# Nanobody design against a MarR family transcriptional regulator

The target is a MarR family transcriptional regulator from Spirochaetia.

Target sequence: MYTSLARYLAILHRHNQRYLNQVLKPYSLTSGEVGFLMSLYQAEGQTQEELSTALVIDKAATARALKVLIDKGFVTRTQDERDKRCNRIHLTEHAKALEAELTNRVRRWNQNLTERLGKELYEQICAHLASIQKELS

Starting nanobody, numbered sequentially along the chain: QVQLVESGGGLVQAGGSLRLSCAASGFTEPINIEAWYRQAPGKEREWVAAIILAIGSIKYADSVKGRFTISRDNAKNTVYLQMNSLKPEDTAVYYCYVLSNRGYWGQGTQVTVSA

Modelled complex:
Amino acid sequence: MYTSLARYLAILHRHNQRYLNQVLKPYSLTSGEVGFLMSLYQAEGQTQEELSTALVIDKAATARALKVLIDKGFVTRTQDERDKRCNRIHLTEHAKALEAELTNRVRRWNQNLTERLGKELYEQICAHLASIQKELS
Amino acid sequence: QVQLVESGGGLVQAGGSLRLSCAASGFTEPINIEAWYRQAPGKEREWVAAIILAIGSIKYADSVKGRFTISRDNAKNTVYLQMNSLKPEDTAVYYCYVLSNRGYWGQGTQVTVSA
């Protein structure tokens, strides 16, 4: 039987996006916005270009999402001291106060998958996908 | 038309108290977060406190924990900031902020804490 992994990835991605939009609604955040916050929680002070590259999101979409996050009070943007054309993105104190709540809601999707697949199979799948991702970078 | 009307600012001696109010009206989208920000002369606007309404979660900036209390009156659609043990460092314009589908700012109310 021929199986299309790309089809499953696309469908599961859309389910994940719908889940995130639902559970993040109390924070006025969307699936497209929270990914930037998750990246910044791991490494604060990234440039706009670094975020675009890390998330594999084009520059225009990145700029729009960051502008919205600034308006919503989750991030600030400053010019890099070494390169005034380069903008660094910082979490606000409000965003930092919400880190645990937001992270837990985002990661619950993966916990549900772990429960369905079992821990061993889940980890094997993630390890193989991570290896492929590294090669495609 | 969305309106945020702040009140309660003024001059107070260090150690004193003030209570700020922000009455919200005209919203057609659900209000998700109500917050207070402040801006001292020559400084960037900073977050002070927030309520995440659907969850009932309340968060404070470290600089005000234990001294300030945010609360709301659902019937009046009004959010409050009770400020106790005020310090000169608390001197700022205080802004009401409401996040629904987008962010909305009040006009601000001046709080001045004298030594």

Every structure and every effect on binding described here comes from computation, not from an experiment.

## Trial 1: L99Y

Replacing the binder's Leu99, in CDR3, with tyrosine makes predicted affinity much lower. Leucine rests against the target's Ser28 and Lys72, whereas the tyrosine variant cannot be placed reliably on the target. A plausible reading is that the space suits a branched aliphatic side chain but not a longer, rigid ring. The starting design remains the running best.

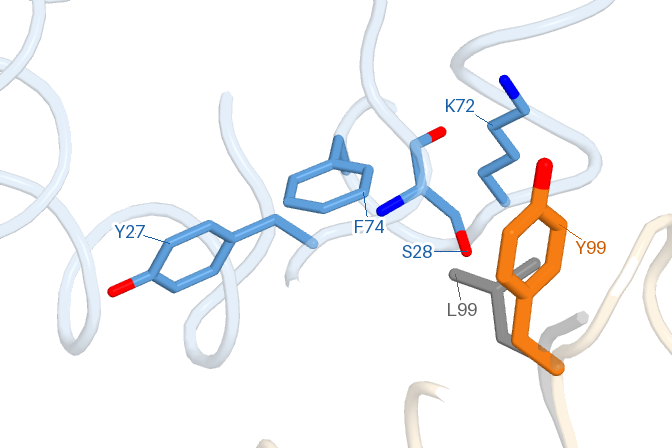
L99Y overlaid on the earlier pose near target Tyr27, Ser28, Lys72 and Phe74, with the old side chain in gray, the new one in orange and target residues in blue. The close-ups each come from a single predicted structure, whose polar contacts are dashed; the description keeps to bonds found in a majority of the models.

## Trial 2: N32R

N32R, in CDR1, is predicted to destabilize the complex severely. The binder's Asn32 hydrogen-bonds to the target's Lys25 backbone and to Ser28, and lies against Pro26. With arginine, no dependable binding mode emerges. Arginine can also donate hydrogen bonds, but it is probably too long to fit where the compact, neutral amide does. Asn32 stays.

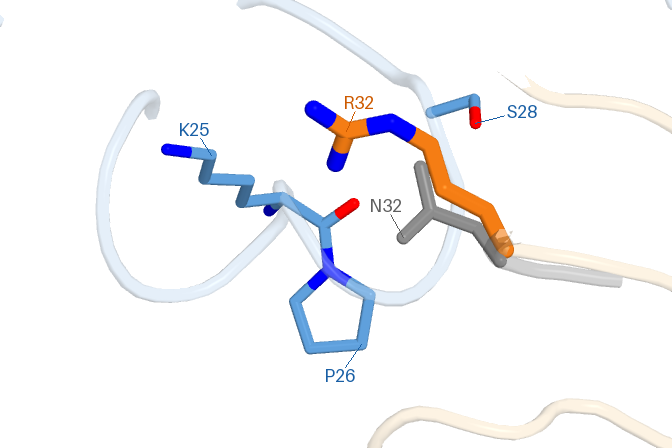
N32R superimposed on the earlier pose, with target Lys25, Pro26 and Ser28.

## Trial 3: P30E

With glutamate in place of the binder's Pro30, in CDR1, predicted affinity is higher. Proline has no lasting contact with the target, while glutamate forms a salt bridge with the target's Lys25. The gain likely comes from giving an unused position a charge that complements its neighbor, though removing proline may also relax the loop. This design becomes the running best.

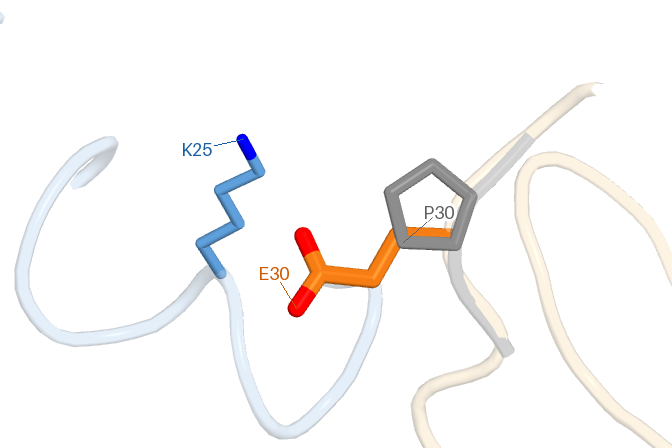
P30E and the target's Lys25.

## Trial 4: I33L, I52G, Y97N

This trial combines I33L in CDR1, I52G in CDR2 and Y97N in CDR3, and the predicted effect is strongly negative. In the running best, Ile33 touches the target's Tyr27 and His94, and Ile52 touches Pro26, Tyr27 and Leu98. The binder's Tyr97 hydrogen-bonds to the target backbone around Asp71 and Lys72.

The variant has no trustworthy modelled arrangement. Glycine removes a hydrophobic side chain, asparagine has less reach than tyrosine, and leucine shifts a branch point. Any of these could be responsible, and none is kept.

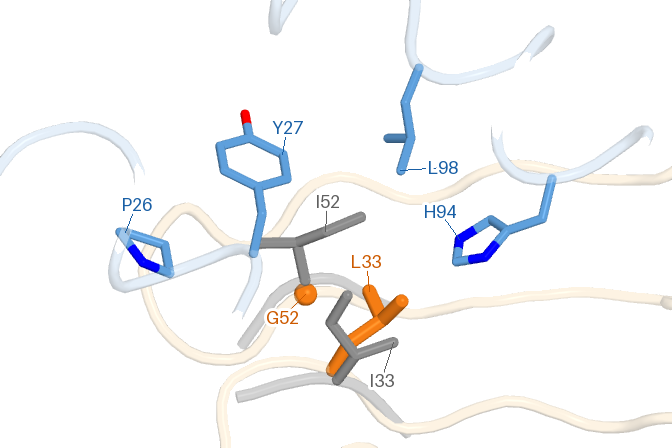
I33L and I52G set onto the earlier pose, with target Pro26, Tyr27, His94 and Leu98.

## Trial 5: S57I

Predicted affinity is lower when the binder's Ser57, in CDR2, becomes isoleucine. Serine hydrogen-bonds to the target's Glu101, whereas isoleucine simply presses against it. The likely problem is a larger nonpolar group crowding a carboxylate that prefers water or polar partners. Ser57 is retained.

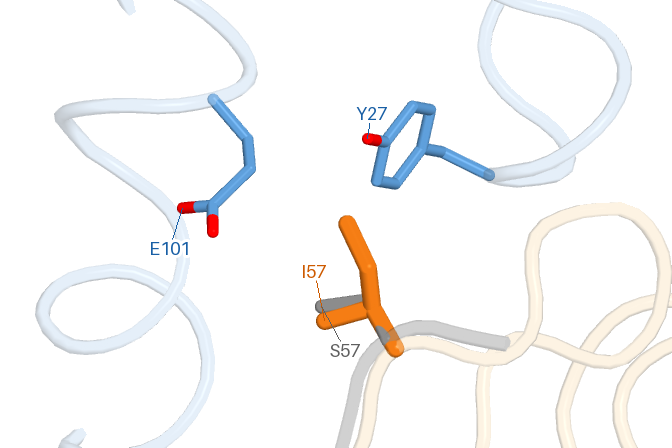
S57I with target Tyr27 and Glu101.

## Trial 6: N32Y

Tyrosine at binder position 32 has a large negative predicted effect. The model no longer settles on a binding mode, so nothing can be seen to replace asparagine's contacts with the target's Lys25, Pro26 and Ser28. As with arginine, the side chain may be too bulky for so close an approach to the target backbone. The running best is unchanged.

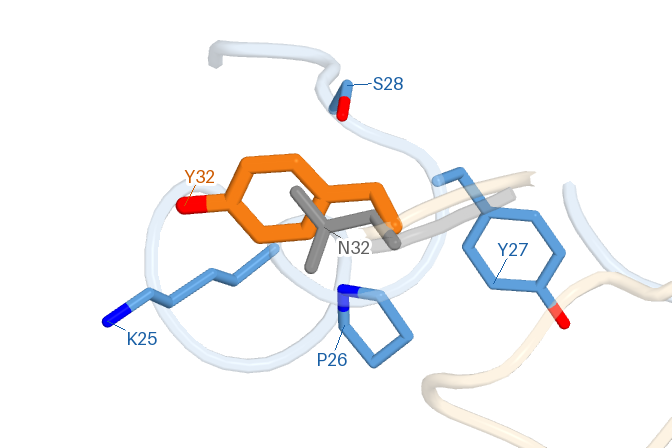
N32Y overlaid on the earlier pose beside target Lys25, Pro26, Tyr27 and Ser28.

## Trial 7: G103P

G103P, in CDR3, leaves predicted affinity about the same. In the running best, Gly103 only grazes the target's Asp71. The proline ring makes fuller contact with it, but the binder's Tyr97 loses its hydrogen bond to the Asp71 backbone. The gain and loss may offset each other, and the replacement is not adopted here.

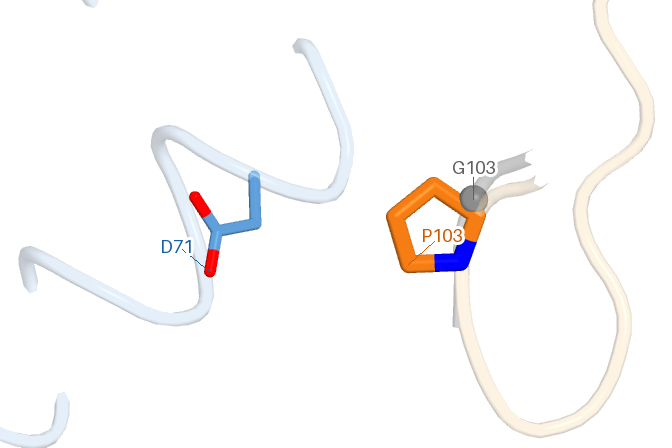
G103P next to the target's Asp71.

## Trial 8: N32D

Changing the binder's Asn32 to aspartate is predicted to destabilize the complex greatly. The variant's position on the target is too uncertain to give contacts. Aspartate is nearly the same size as asparagine, so bulk cannot be the whole story at this position. It adds a negative charge and lacks the amide NH2 that probably donates to the backbone carbonyl of the target's Lys25. The site seems to need both small size and a neutral donor, and Asn32 stays.

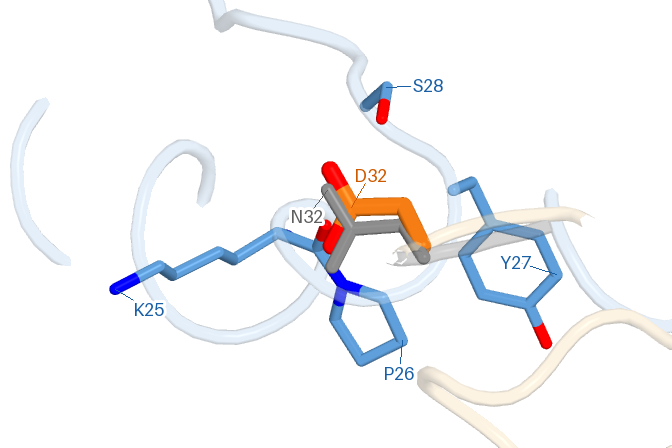
N32D placed on the earlier pose, with target Lys25, Pro26, Tyr27 and Ser28.

## Trial 9: N101E

The predicted effect of N101E, in the binder's CDR3, is neutral. Asparagine and glutamate both merely brush the target's Lys72, and no salt bridge forms despite the opposite charges. The binder's Tyr97 also loses its hydrogen bond to the Lys72 backbone, at no evident net cost. Position 101 appears too peripheral for an acid to help, and the replacement is set aside.

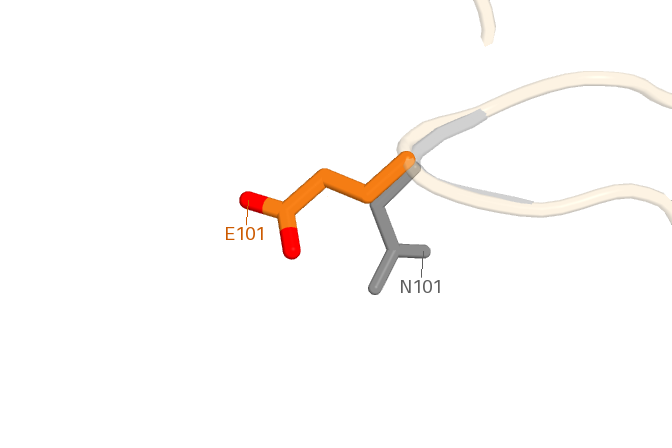
N101E, with no target residue near enough to be drawn.

## Trial 10: S100T, N101K, G103P

Together, the CDR3 replacements S100T, N101K and G103P are predicted to stabilize the complex. The binder's Thr100 keeps the backbone hydrogen bond that serine makes to the target's Ser28. Its Lys101, like the asparagine before it, has only marginal contact with the target's Lys72. Pro103 again settles against the target's Asp71, while the binder's Tyr97 gives up its bond to that residue's backbone.

These contacts do not explain the gain, since G103P alone makes the same exchange without benefit. Threonine and proline might jointly stiffen the loop, but no single replacement can be credited. All three enter the new running best.

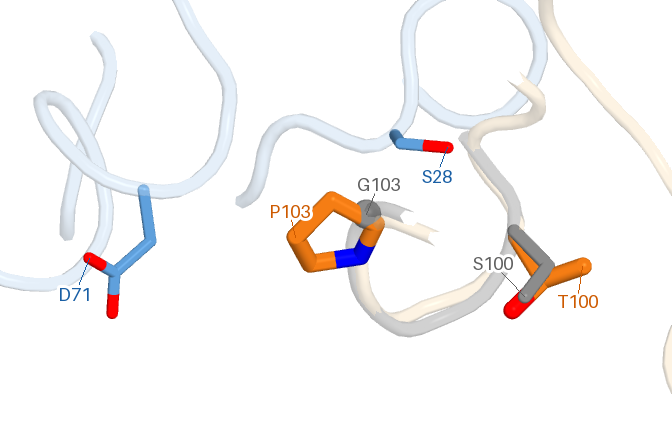
S100T and G103P with target Ser28 and Asp71.

## Trial 11: A54E

Predicted affinity is essentially unchanged by A54E, in CDR2. Glutamate lies against the target's Pro26, as alanine does, and its charge finds no partner. Nearby, the binder's Asn32 still touches the target's Ser28 but no longer hydrogen-bonds to it, which suggests that this bond is not the main reason asparagine matters. The running best keeps Ala54.

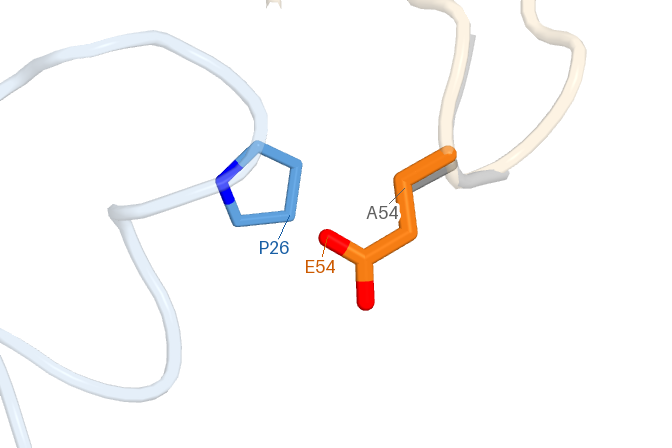
A54E beside the target's Pro26.

## Trial 12: A54E, I55L, I58T

Combining A54E, I55L and I58T in CDR2 is predicted neither to stabilize nor to destabilize the complex. The binder's Glu54 stays against the target's Pro26, and Leu55 touches both Pro26 and Tyr27, where isoleucine touches only Tyr27. Binder position 58 remains clear of the target.

Elsewhere, the binder's Asn32 loses contact with Pro26 and trades its Ser28 hydrogen bond for simple contact, and Ile52 parts from the target's Leu98. Contacts seem to be redistributed without net gain, and the set is not carried forward.

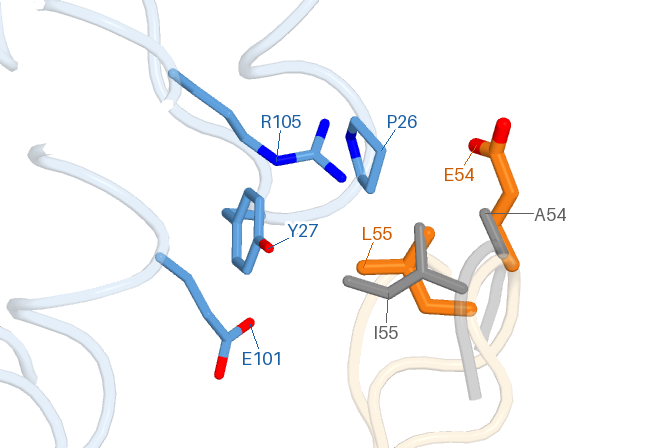
I55L and A54E with target Pro26, Tyr27, Glu101 and Arg105.

## Trial 13: S57T

Threonine at binder position 57 has no appreciable predicted effect. Serine's hydrogen bond to the target's Glu101 gives way to a glancing contact, while the binder's Lys59 gains a hydrogen bond to the backbone of the target's Ala97. The serine bond thus looks dispensable, or at least replaceable. The penalty for isoleucine more likely reflects its size and nonpolar character. Ser57 remains.

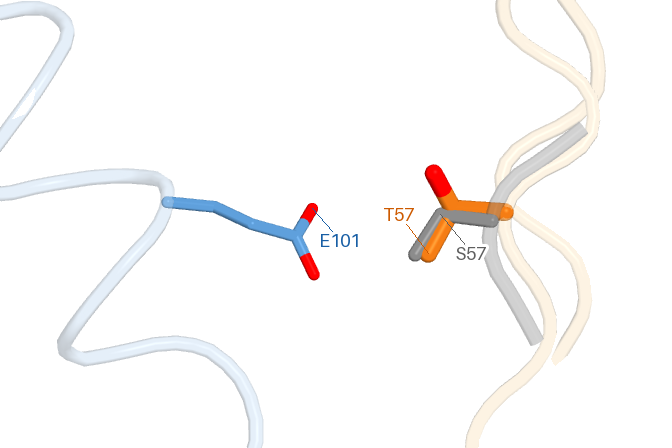
S57T and the target's Glu101.

## Trial 14: K59F

When the binder's Lys59, in CDR2, becomes phenylalanine, predicted affinity is far lower. Lysine lies along the target's Ala97 and Leu98 and forms a salt bridge with its Glu101. Phenylalanine touches the same residues but cannot pair with the charge. Losing the salt bridge and putting a nonpolar ring beside the carboxylate probably account for the drop. Lys59 is kept.

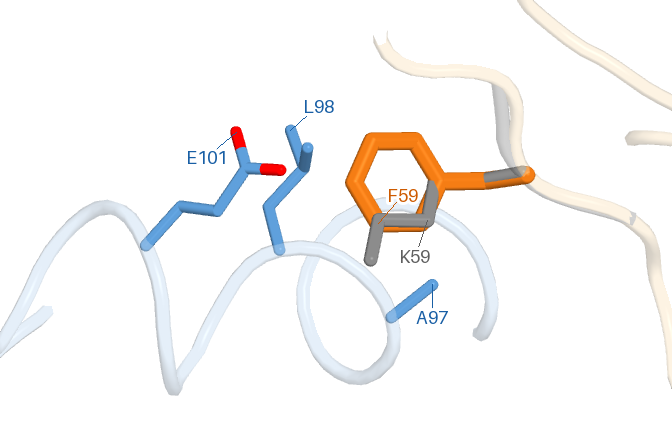
K59F with target Ala97, Leu98 and Glu101.

## Trial 15: L99F

L99F is predicted to destabilize the complex markedly. As with tyrosine, the variant has no reliable placement, whereas the binder's Leu99 fits against the target's Ser28 and Lys72. Phenylalanine has no hydroxyl, so the shared aromatic ring is the likelier obstacle in both variants. The running best stands.

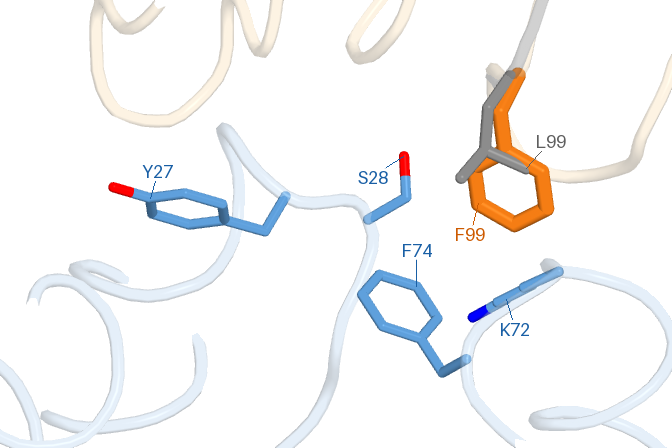
L99F superimposed on the earlier pose near target Tyr27, Ser28, Lys72 and Phe74.

## Trial 16: I58T

On its own, I58T leaves predicted affinity about level. Neither side chain at this CDR2 position engages the target. The binder's Ile52 loses contact with the target's Leu98, and Ser57 loses its hydrogen bond to the target's Glu101, suggesting again that neither interaction is decisive. The replacement is not adopted.

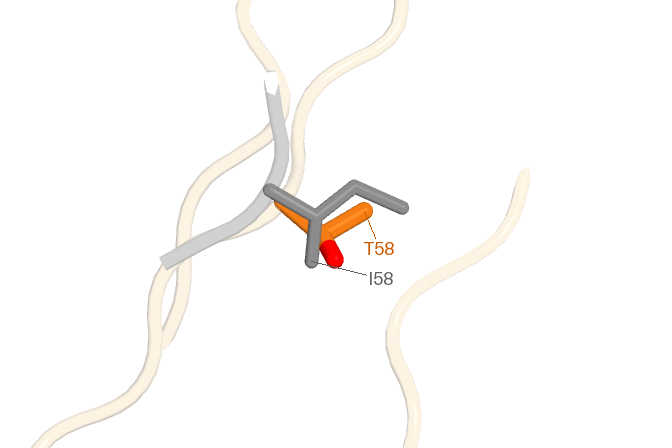
I58T, with no target residue within drawing range.

## Trial 17: I52Y, L99Y, T100P

For I52Y in CDR2 with L99Y and T100P in CDR3, the predicted effect is heavily negative, and the binding mode is uncertain. L99Y alone is similarly damaging in trial 1, so it may suffice to explain the result. Tyrosine could also crowd the space Ile52 fills among the target's Pro26, Tyr27 and Leu98. Proline lacks a backbone NH and could disrupt Thr100's hydrogen bond to the target's Ser28. Neither possibility is isolated, and all three replacements are dropped.

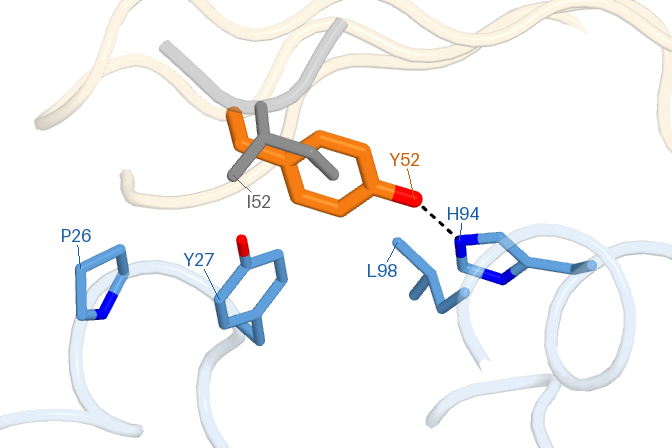
I52Y with target Pro26, Tyr27, His94 and Leu98.

## Trial 18: E30P, L53V, I55L

With E30P in CDR1 and L53V and I55L in CDR2, predicted affinity is about the same. Restoring the binder's Pro30 removes the salt bridge to the target's Lys25, and position 53 makes no stable contact as leucine or valine. Leu55 again reaches the target's Pro26 as well as Tyr27, while the binder's Ala54 loses touch with Pro26.

The other replacements may compensate for the salt bridge, or it may matter less in this background. The running best is retained.

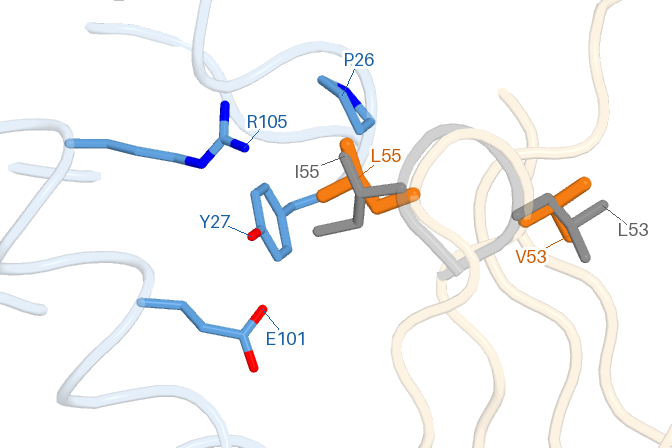
I55L and L53V with target Pro26, Tyr27, Glu101 and Arg105.

## Final design

The best design overall comes from trial 10 and carries P30E, S100T, N101K and G103P. Its predicted affinity is higher than that of the starting nanobody, and its modelled interface is moderately confident.

Final sequence: QVQLVESGGGLVQAGGSLRLSCAASGFTEEINIEAWYRQAPGKEREWVAAIILAIGSIKYADSVKGRFTISRDNAKNTVYLQMNSLKPEDTAVYYCYVLTKRPYWGQGTQVTVSA

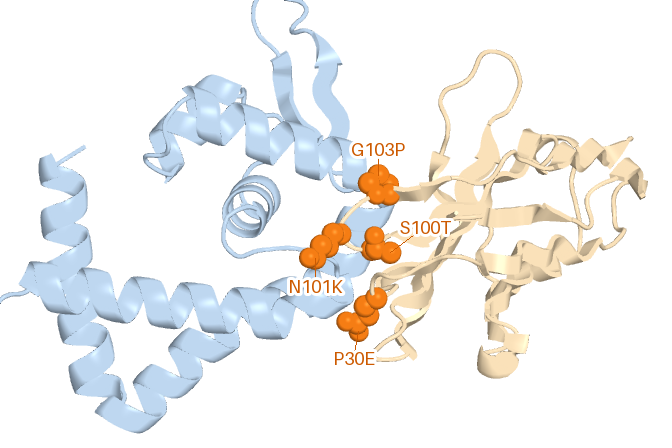
The whole final complex, with the target in pale blue, the binder in pale orange and side chains that differ from the start as orange spheres.

## What the target wants from a binder

The predictions most clearly favor keeping the binder's Asn32, Lys59 and Leu99. Position 32 appears to need a compact, neutral amide beside the target's Lys25 to Ser28 stretch. Position 59 suits a long, positive side chain that runs past Ala97 and Leu98 to the target's Glu101. Position 99 suits an aliphatic residue between the target's Ser28 and Lys72.

The binder's Ile33 and Ile52 cover the target patch around Tyr27, and Tyr97 bonds to the Lys72 backbone, but these are changed only in combinations. Binder Trp47 and Ala50, against the target's His94, are untested.

Toward the edges, the predictions favor glutamate at binder position 30, though it is not indispensable, and Thr100, Lys101 and Pro103 as a set. Binder position 57 prefers a small hydroxyl side chain, while 53, 54, 55 and 58 tolerate the replacements tried. The predictions argue against aromatic rings at binder positions 59 and 99, a bulky or charged residue at 32, and a large nonpolar group facing the target's Glu101.